# Nanobody mutations against a MerR family regulator

The target is a MerR family transcriptional regulator from Desulfovibrionaceae.

Target sequence: MTPDITSARNLPSRSKLYSRRQLLEITGVGEVRLTEILELGWIDPIMAGNDEPLFLVRDVYRIGKLQRIATDFDVCLTGASIIVDLLDRIETLEKRVEELRRLL

Starting nanobody, with residues numbered sequentially along each chain: QVQLQESGGGLVQAGGSLRLSCAASGRISDDYAMGWFRQAPGKEREFVAAILILFNAANYADSVKGRFTISRDNAKNTVYLQMNSLKPEDTAVYYCAAEDYGADEYDAQYWGQGTQVTVSS

The predicted pose of the binder on its target:
Amino acid sequence: MTPDITSARNLPSRSKLYSRRQLLEITGVGEVRLTEILELGWIDPIMAGNDEPLFLVRDVYRIGKLQRIATDFDVCLTGASIIVDLLDRIETLEKRVEELRRLL
Amino acid sequence: QVQLQESGGGLVQAGGSLRLSCAASGRISDDYAMGWFRQAPGKEREFVAAILILFNAANYADSVKGRFTISRDNAKNTVYLQMNSLKPEDTAVYYCAAEDYGADEYDAQYWGQGTQVTVSS
């Protein structure tokens, strides 16, 4: 194997684009709710040539977490978006702490 | 630091089945995917299957649809690739991979060492 490791790509690729329909299917979010989420300006979809929104896998995950938090805690979308961002920050910091502990 | 360990590879006759396993150890966020790639001698590594862990959503390369199934265990730290109706063209080194999609400033992509699958006629 070996000669190809440096060109290996993500799974699915981080550049993979999901259509609106695929996103709704994966996340279980409804059309109206997706529109509300996009109106927050919290997600920045990539616009196709026909003005169709396309979503990165990261967007799909953020929308999925937002929906779960909004539903589970009965909070508004703005509040849920703040919570998602804070939780992502916490995970990042915890990973950095673990990396530093391995250097000791 | 995440480490991936594959198991389940081996030699099997055409038409047979194998189940590959990939266990992840170390710290990975809840926002991740795991999957399988393969590389036959003299060819580029190609995508086989992936699963978006949070959603339990799987996708497959066209060449394996209907024959291979990716799944995860309840603890989310192990994925499986059930390979049925194996063909000689499936012969390759199979690599487990994981991608952490969290809010980390840097991409976190992890690869296993690979497990050989050989399908004889």
């Amino acid at each position: 194997m070996t000669p190809d490791i440096t060109s290996a790509r993500n799974l699915p690729s981080r550049s993979k684009l999901y259509s609106r329909r695929q996103l709704l299917e994966i996340t279980g979010v409804g059309e109206v709710r997706l529109t509300e989420i996009l109106e927050l300006g919290w997600i920045d979809p990539i616009m196709a040539g026909n003005d169709e929104p396309l979503f990165l896998v990261r967007d799909v995950y953020r929308i999925g977490k937002l929906q779960r938090i909004a539903t589970d805690f009965d909070v508004c979308l703005t509040g849920a978006s703040i919570i998602v961002d804070l939780l992502d920050r916490i995970e990042t910091l915890e990973k950095r702490v673990e990396e530093l502990r391995r250097l000791l | 630091q995440v480490q991936l360990q594959e198991s389940g590879g081996g030699l099997v006759q055409a038409g047979g089945s194998l189940r590959l396993s990939c266990a992840a150890s170390g710290r990975i966020s809840d926002d991740y995917a795991m999957g399988w790639f393969r590389q036959a001698p003299g060819k580029e590594r190609e995508f086989v299957a992936a699963i978006l862990i949070l959603f339990n959503a799987a996708n497959y390369a066209d060449s394996v649809k209907g024959r291979f199934t990716i799944s995860r265990d309840n603890a989310k730290n192990t994925v499986y690739l059930q390979m049925n109706s194996l063909k000689p063209e499936d012969t390759a080194v199979y690599y487990c991979a994981a991608e952490d999609y969290g809010a980390d400033e840097y991409d976190a992509q992890y690869w296993g060492q690979g497990t050989q699958v050989t399908v004889s006629s």

Every structure and every change in binding that we discuss is a computer prediction, with no laboratory measurement behind it.

## Phe55Val

We begin in CDR2 with Phe55Val, and this mutant is a far poorer predicted binder than its parent, the starting nanobody. The phenylalanine ring lies against the target's Ile26, Thr27, Val60, Tyr61 and Gly64, a largely nonpolar patch of helical surface. With valine, the nanobody cannot be placed reliably at all. Valine is hydrophobic too, but short and branched, so it probably cannot span the patch.

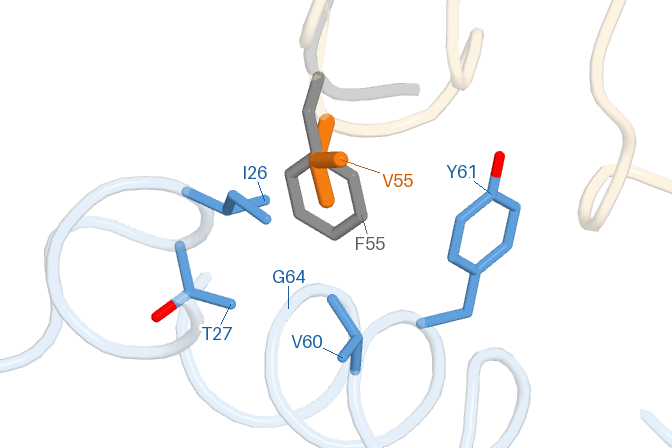
Phe55Val beside target Ile26, Thr27, Val60, Tyr61 and Gly64, with the old side chain gray, the new one orange and the target's residues blue. Throughout, dashed lines are the polar contacts of just the one model drawn; a bond that most other predictions lack is treated as absent in the text.

## Tyr101Ser

Tyr101Ser, in CDR3, gives a poorer predicted binder. The tyrosine donates a hydrogen bond to the backbone of target Pro12 and rests against Pro12, Arg14, Val57 and Tyr61. Serine keeps only Val57, and the nanobody's Asp100 also loses its backbone hydrogen bond to target Arg14. Serine has a hydroxyl, but apparently that is no substitute for the ring's reach and surface.

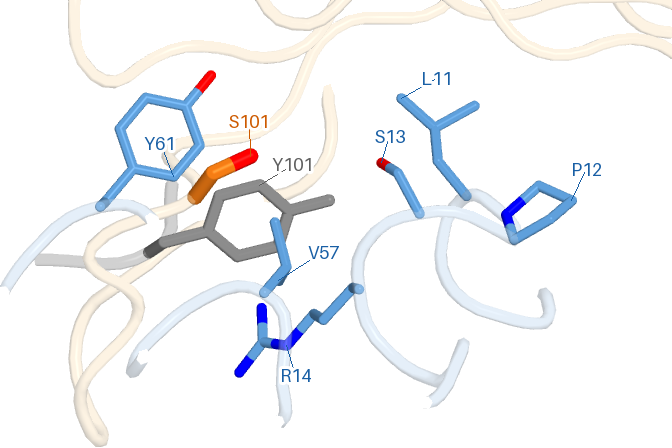
Tyr101Ser with target Pro12, Arg14, Val57 and Tyr61.

## Asp30Asn, Leu52Met and Phe55Tyr

Combine Asp30Asn in CDR1 with Leu52Met and Phe55Tyr in CDR2, and we have a much poorer predicted binder, with no dependable docking. In the parent, Asp30 makes a backbone hydrogen bond to target Glu91 despite their shared charge, and Leu52 touches target Pro12, Ile26 and Tyr61. Asparagine should ease the repulsion, but methionine changes the shape of a hydrophobic contact, and tyrosine brings a hydroxyl to the nonpolar patch. We cannot tell which matters most.

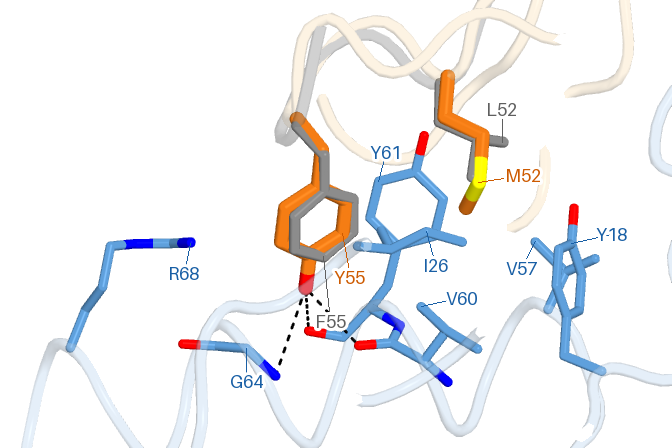
Phe55Tyr and Leu52Met near target Ile26, Val60, Tyr61 and Gly64.

## Ser29His, Asp31Tyr and Glu99Ser

The mutant with Ser29His and Asp31Tyr in CDR1 and Glu99Ser in CDR3 is a far poorer predicted binder, and its position on the target is uncertain. Ser29 only grazes target Glu91, but Asp31 forms a salt bridge with target Lys65, and Glu99 with target Arg14. Neutral replacements cannot keep those charge pairs, which may contribute to the loss.

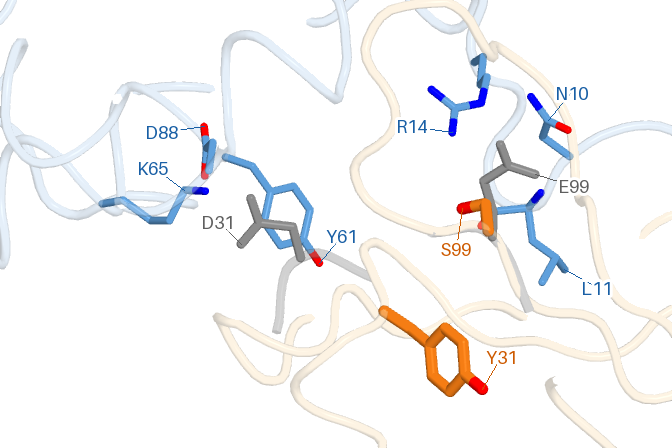
Asp31Tyr and Glu99Ser, with the mutant laid onto the parent's pose, near target Arg14, Tyr61, Lys65 and Asp88.

## Leu54Val, Asp100Ser and Glu105Met

Leu54Val in CDR2, together with Asp100Ser and Glu105Met in CDR3, makes a poorer predicted binder, again without a trustworthy complex. Leu54 leans on target Tyr61 and Arg68, Asp100 pairs with target Lys95, and Glu105 has no consistent partner. Shorter reach at position 54 and the missing charge at 100 are both plausible causes. The starting nanobody remains the parent.

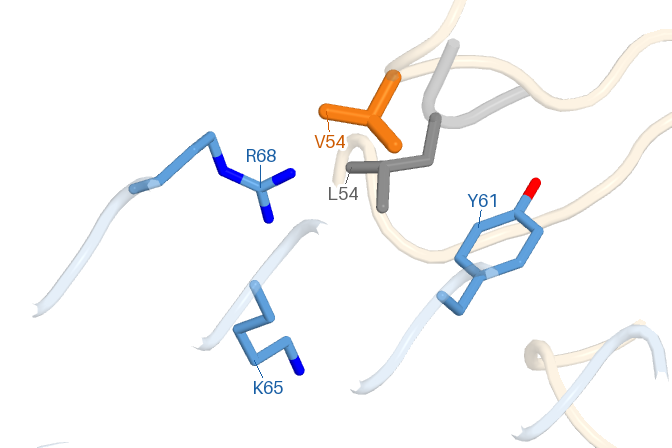
Leu54Val with target Tyr61, Lys65 and Arg68.

## Tyr106Gly

With Tyr106Gly in CDR3, the nanobody is a better predicted binder. The tyrosine has no persistent contact with the target, whereas the glycine makes a backbone hydrogen bond to target Arg14. Elsewhere, the nanobody's Arg27 gains a salt bridge to target Glu91, and framework Arg45 hydrogen bonds to target Arg9 and Asn10. Some contacts go, including the backbone bond from nanobody Asp100 to Arg14.

How might removing a side chain help? Glycine permits backbone angles that other residues resist, so it may let CDR3 settle closer to the target's loop. This mutant becomes the parent.

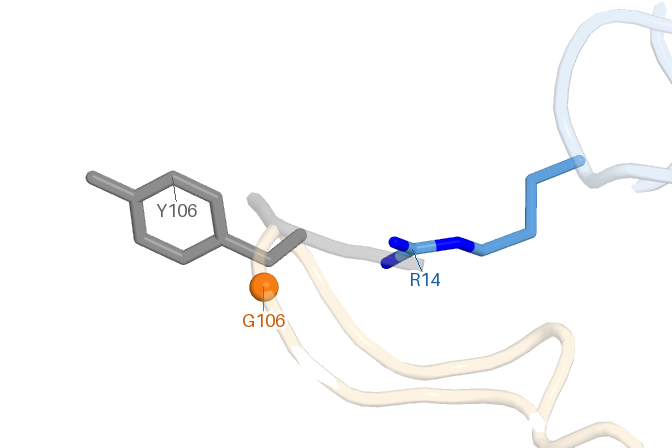
Tyr106Gly beside target Arg14, with the old nanobody laid onto the new pose.

## Asp31Tyr, Ala33Tyr and Leu54Glu

Putting Asp31Tyr and Ala33Tyr in CDR1 and Leu54Glu in CDR2 yields a much poorer predicted binder, with no convincing placement. Asp31 can no longer pair with target Lys65, and a large ring replaces an alanine that just brushes target Leu11 and Tyr61. Leu54 covers target Tyr61, Gly64 and Lys65. Glutamate there might seem suited to the nearby lysine, but it also sacrifices nonpolar surface. The effects cannot be separated.

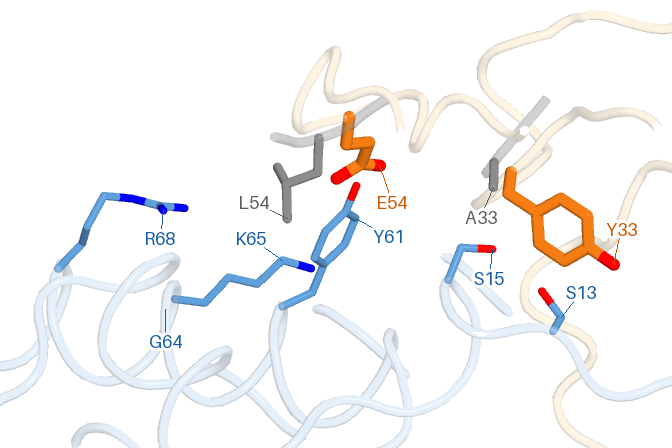
Leu54Glu and Ala33Tyr with target Tyr61, Gly64, Lys65 and Arg68.

## Gly102Leu

Gly102Leu, in CDR3, is a poorer predicted binder than the parent. The glycine's backbone hydrogen bond to target Arg58 gives way to side-chain contact with the same arginine. The nanobody also loses the salt bridge from its Arg27 to target Glu91, and its Phe37 leaves target Arg9 and Asn10. In this setting, the extra bulk seems not to repay what it disturbs.

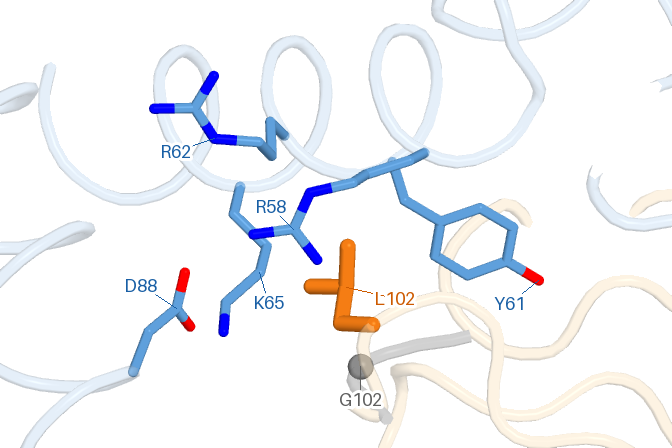
Gly102Leu near target Arg58, Tyr61, Arg62, Lys65 and Asp88.

## Ile53Lys

Back in CDR2, Ile53Lys produces a far poorer predicted binder, for which no reliable complex emerges. The isoleucine makes only glancing contact with target Tyr61, so the contacts do not explain a loss this large. Perhaps it supports the loop that presents Leu54 and Phe55, or perhaps a positive charge is unwelcome so near a basic stretch of the target.

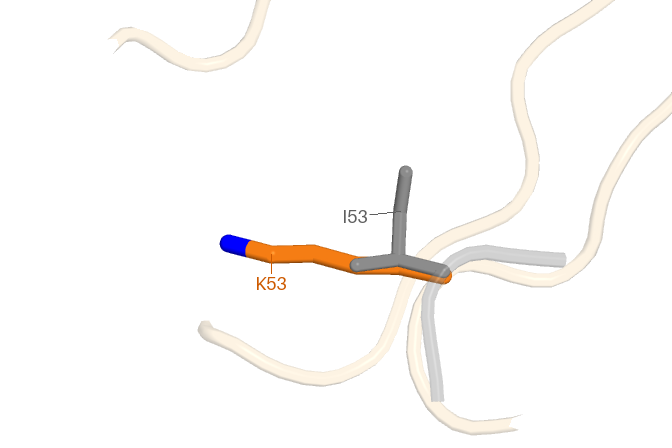
Ile53Lys, with no target residue close enough to be drawn.

## Phe55Leu

Phe55Leu leaves us with a poorer predicted binder. Leucine still reaches target Tyr61 and Gly64, but gives up Ile26, Thr27 and Val60, and its neighbor Leu54 loses contact with target Gly64. Here we can see what the valine mutant only suggested: a smaller hydrophobic side chain covers part of the patch, while the broad, flat ring spans it.

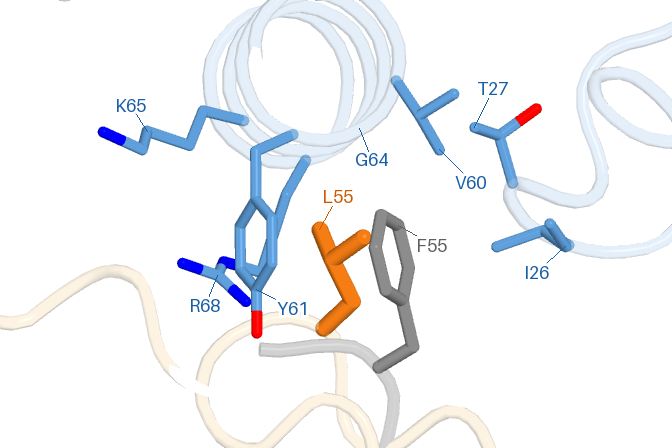
Phe55Leu with target Ile26, Thr27, Val60, Tyr61 and Gly64.

## Tyr101Leu

A poorer predicted binder also comes from Tyr101Leu. Leucine holds on to target Pro12, Val57 and Tyr61, but loses Arg14 and cannot hydrogen bond to the Pro12 backbone. Framework Arg45 and Phe47 lose contacts near the target's N-terminus as well. Serine offers a hydroxyl and leucine offers bulk, yet neither matches tyrosine, which suggests that this position benefits from both.

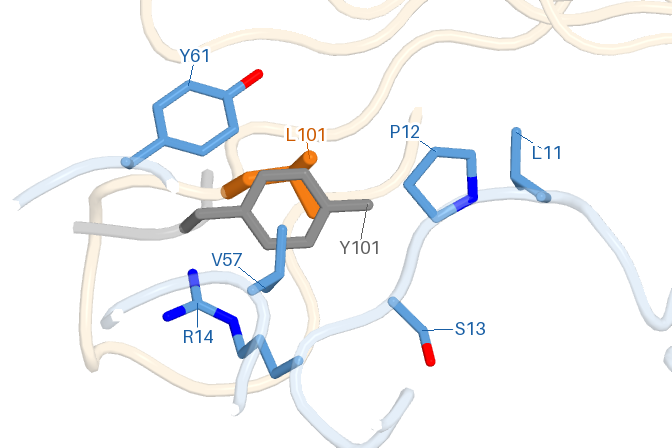
Tyr101Leu beside target Pro12, Arg14, Val57 and Tyr61.

## Arg27Glu, Leu52Val and Phe55Glu

Arg27Glu in CDR1, with Leu52Val and Phe55Glu in CDR2, gives a much poorer predicted binder whose docking is unresolved. The first mutation reverses a charge that pairs with target Glu91. The second shortens a side chain that now touches target Ile5. The third offers a carboxylate to the nonpolar patch around target Ile26 and Val60. Any of these could hurt, and the parent is still the Tyr106Gly mutant.

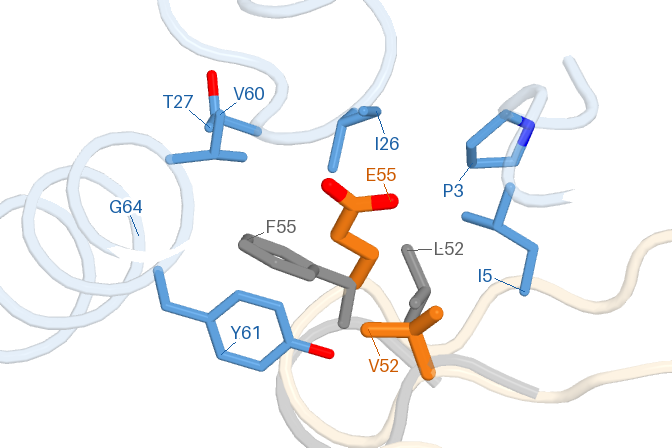
Phe55Glu and Leu52Val, with the mutant laid onto the parent's pose, near target Ile5, Ile26, Val60 and Tyr61.

## Leu54Tyr, Gly102Leu and Ala108Pro

Take Leu54Tyr in CDR2 with Gly102Leu and Ala108Pro in CDR3, and the result is a better predicted binder. The nanobody sits differently on the target. Tyr54 keeps leucine's contacts with target Tyr61 and Lys65, and hydrogen bonds to Arg68, which leucine bonds only through backbone. Leu102 lies against target Asp88 and Glu91, where glycine had bonded to Arg58. Pro108 only skims target Arg14, which alanine touched more fully. Meanwhile, the nanobody's Asp31 gains a salt bridge to target Lys95, and its Arg27 loses the one to Glu91.

Remember that Gly102Leu alone is a poorer predicted binder, so its effect either depends on its companions or is outweighed by them. Tyrosine's ring and hydroxyl plausibly suit this mixed aromatic and basic surface, and proline may stiffen CDR3, but the credit belongs to the set. We carry all three into the new parent.

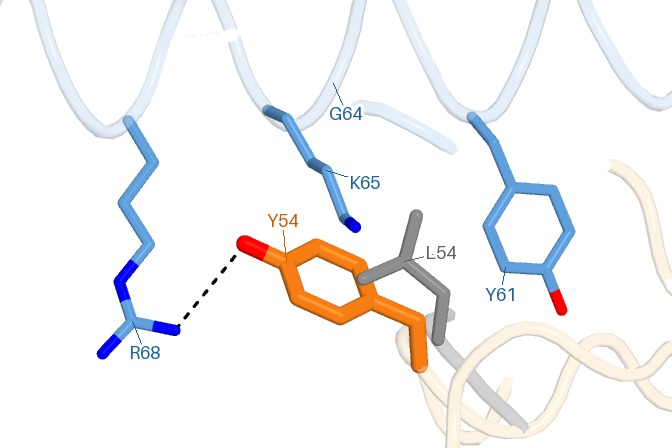
Leu54Tyr with target Tyr61, Gly64, Lys65 and Arg68.

## Asp30Pro, Phe55Met and Tyr101His

Asp30Pro, Phe55Met and Tyr101His, one in each CDR, together make a far poorer predicted binder with no well-defined position. Asp30 has little contact beyond grazing target Tyr61, though proline could distort its loop. Methionine removes the ring from the Phe55 patch. And notice that Tyr101 has new partners in this parent: it lies among target Arg58, Tyr61, Lys65 and Asp88, with side-chain hydrogen bonds to Lys65 and Asp88. The shorter histidine may not reach them, though we cannot single out a cause.

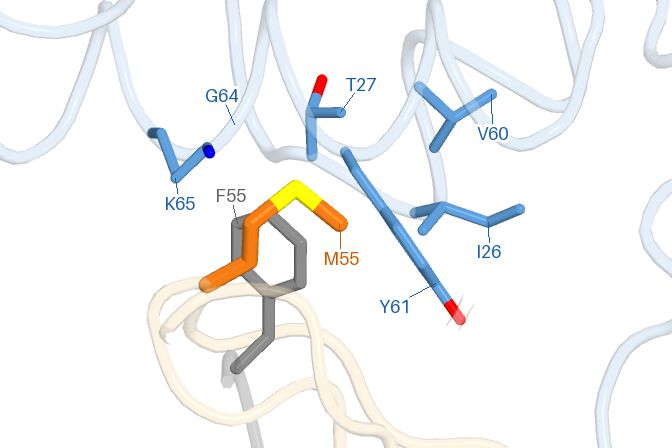
Phe55Met near target Ile26, Thr27, Val60, Tyr61 and Gly64.

## Asp107Glu

The CDR3 mutant Asp107Glu is a better predicted binder. Aspartate hardly reaches target Arg14, while glutamate, longer by a methylene, rests against it. The nanobody moves again: its Asp104 gains a salt bridge to target Arg58, and framework Trp111 meets Arg14, although framework Arg45 also brings its positive charge near that arginine. Glu107 itself shows no salt bridge, so the gain may come from added reach and the wider rearrangement. We keep this mutation in the parent.

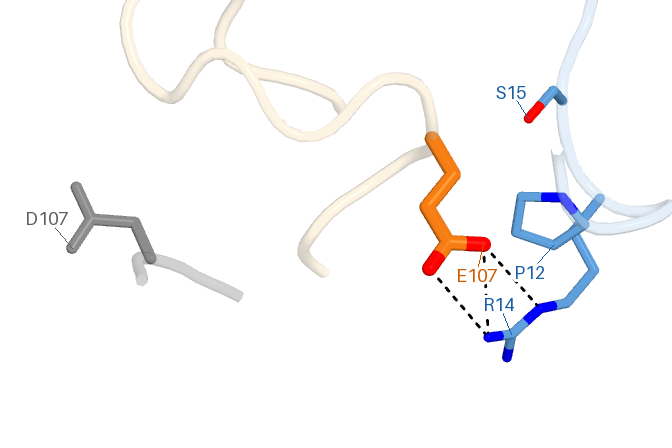
Asp107Glu near target Pro12, Arg14 and Ser15, with the old nanobody laid onto the new pose.

## Phe55Val in the Glu107 parent

On this parent, Phe55Val is once more a much poorer predicted binder, lacking a credible placement. Through all the rearrangements, the phenylalanine has stayed on target Ile26, Thr27, Val60, Tyr61 and Gly64. The newer CDR3 contacts evidently cannot make up for its loss.

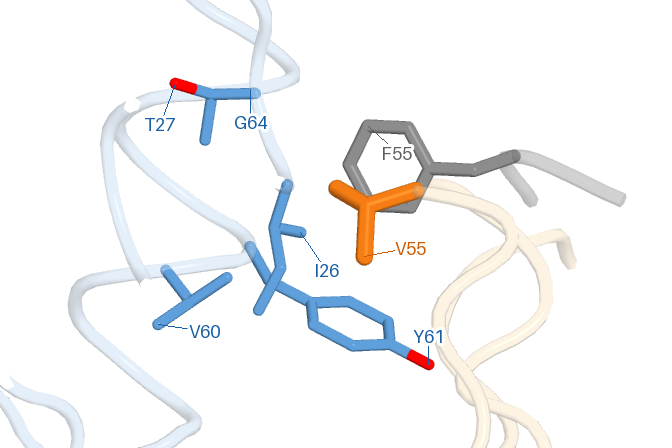
Phe55Val with target Ile26, Thr27, Val60, Tyr61 and Gly64.

## Phe55Ala

Phe55Ala gives a far poorer predicted binder, and no reliable arrangement of the complex. A methyl group would leave most of the same target patch uncovered, which fits the idea that the ring anchors the nanobody.

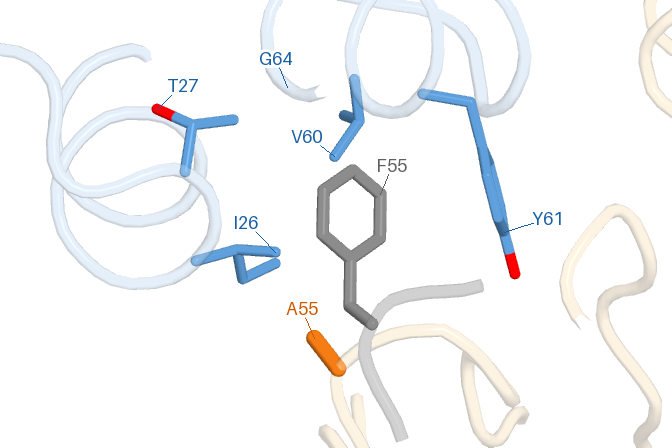
Phe55Ala beside target Ile26, Thr27, Val60, Tyr61 and Gly64.

## What this target wants from a binder

The best design carries Leu54Tyr, Gly102Leu, Tyr106Gly, Asp107Glu and Ala108Pro. It is a far better predicted binder than the starting nanobody, and its interface is modelled with confidence.

Final sequence: QVQLQESGGGLVQAGGSLRLSCAASGRISDDYAMGWFRQAPGKEREFVAAILIYFNAANYADSVKGRFTISRDNAKNTVYLQMNSLKPEDTAVYYCAAEDYLADEGEPQYWGQGTQVTVSS

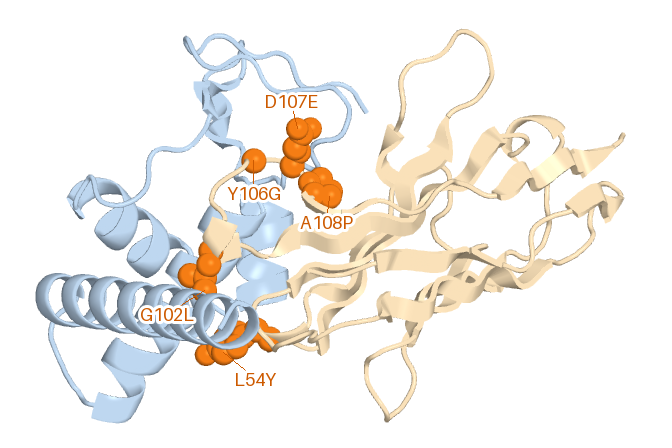
The final complex, with the target pale blue, the nanobody pale orange and the side chains that differ from the start as orange spheres.

Above all, the predictions favor phenylalanine at nanobody position 55, spanning target Ile26, Thr27, Val60, Tyr61 and Gly64, with hydrophobic Leu52 and Ile53 nearby. They favor tyrosine at 101, whose ring meets target Tyr61 and whose hydroxyl bonds to Lys65 and Asp88. Nanobody Tyr54 reaches target Arg68, although it is supported only in combination with Leu102 and Pro108.

Around this core, the modelled interface pairs opposite charges: nanobody Asp31 with target Lys65 and Lys95, Asp100 with Lys95, Asp104 with Arg58, and Arg27 with Glu91. Beside the target loop carrying Arg14 and Ser15, the predictions favor a flexible glycine at nanobody position 106 and the longer acid at 107.

They argue against smaller aliphatic side chains at 55, serine or leucine at 101, lysine at 53, and leucine at 102 introduced alone. Removing the nanobody's charge pairs also looks risky, though that evidence comes only from combined mutations.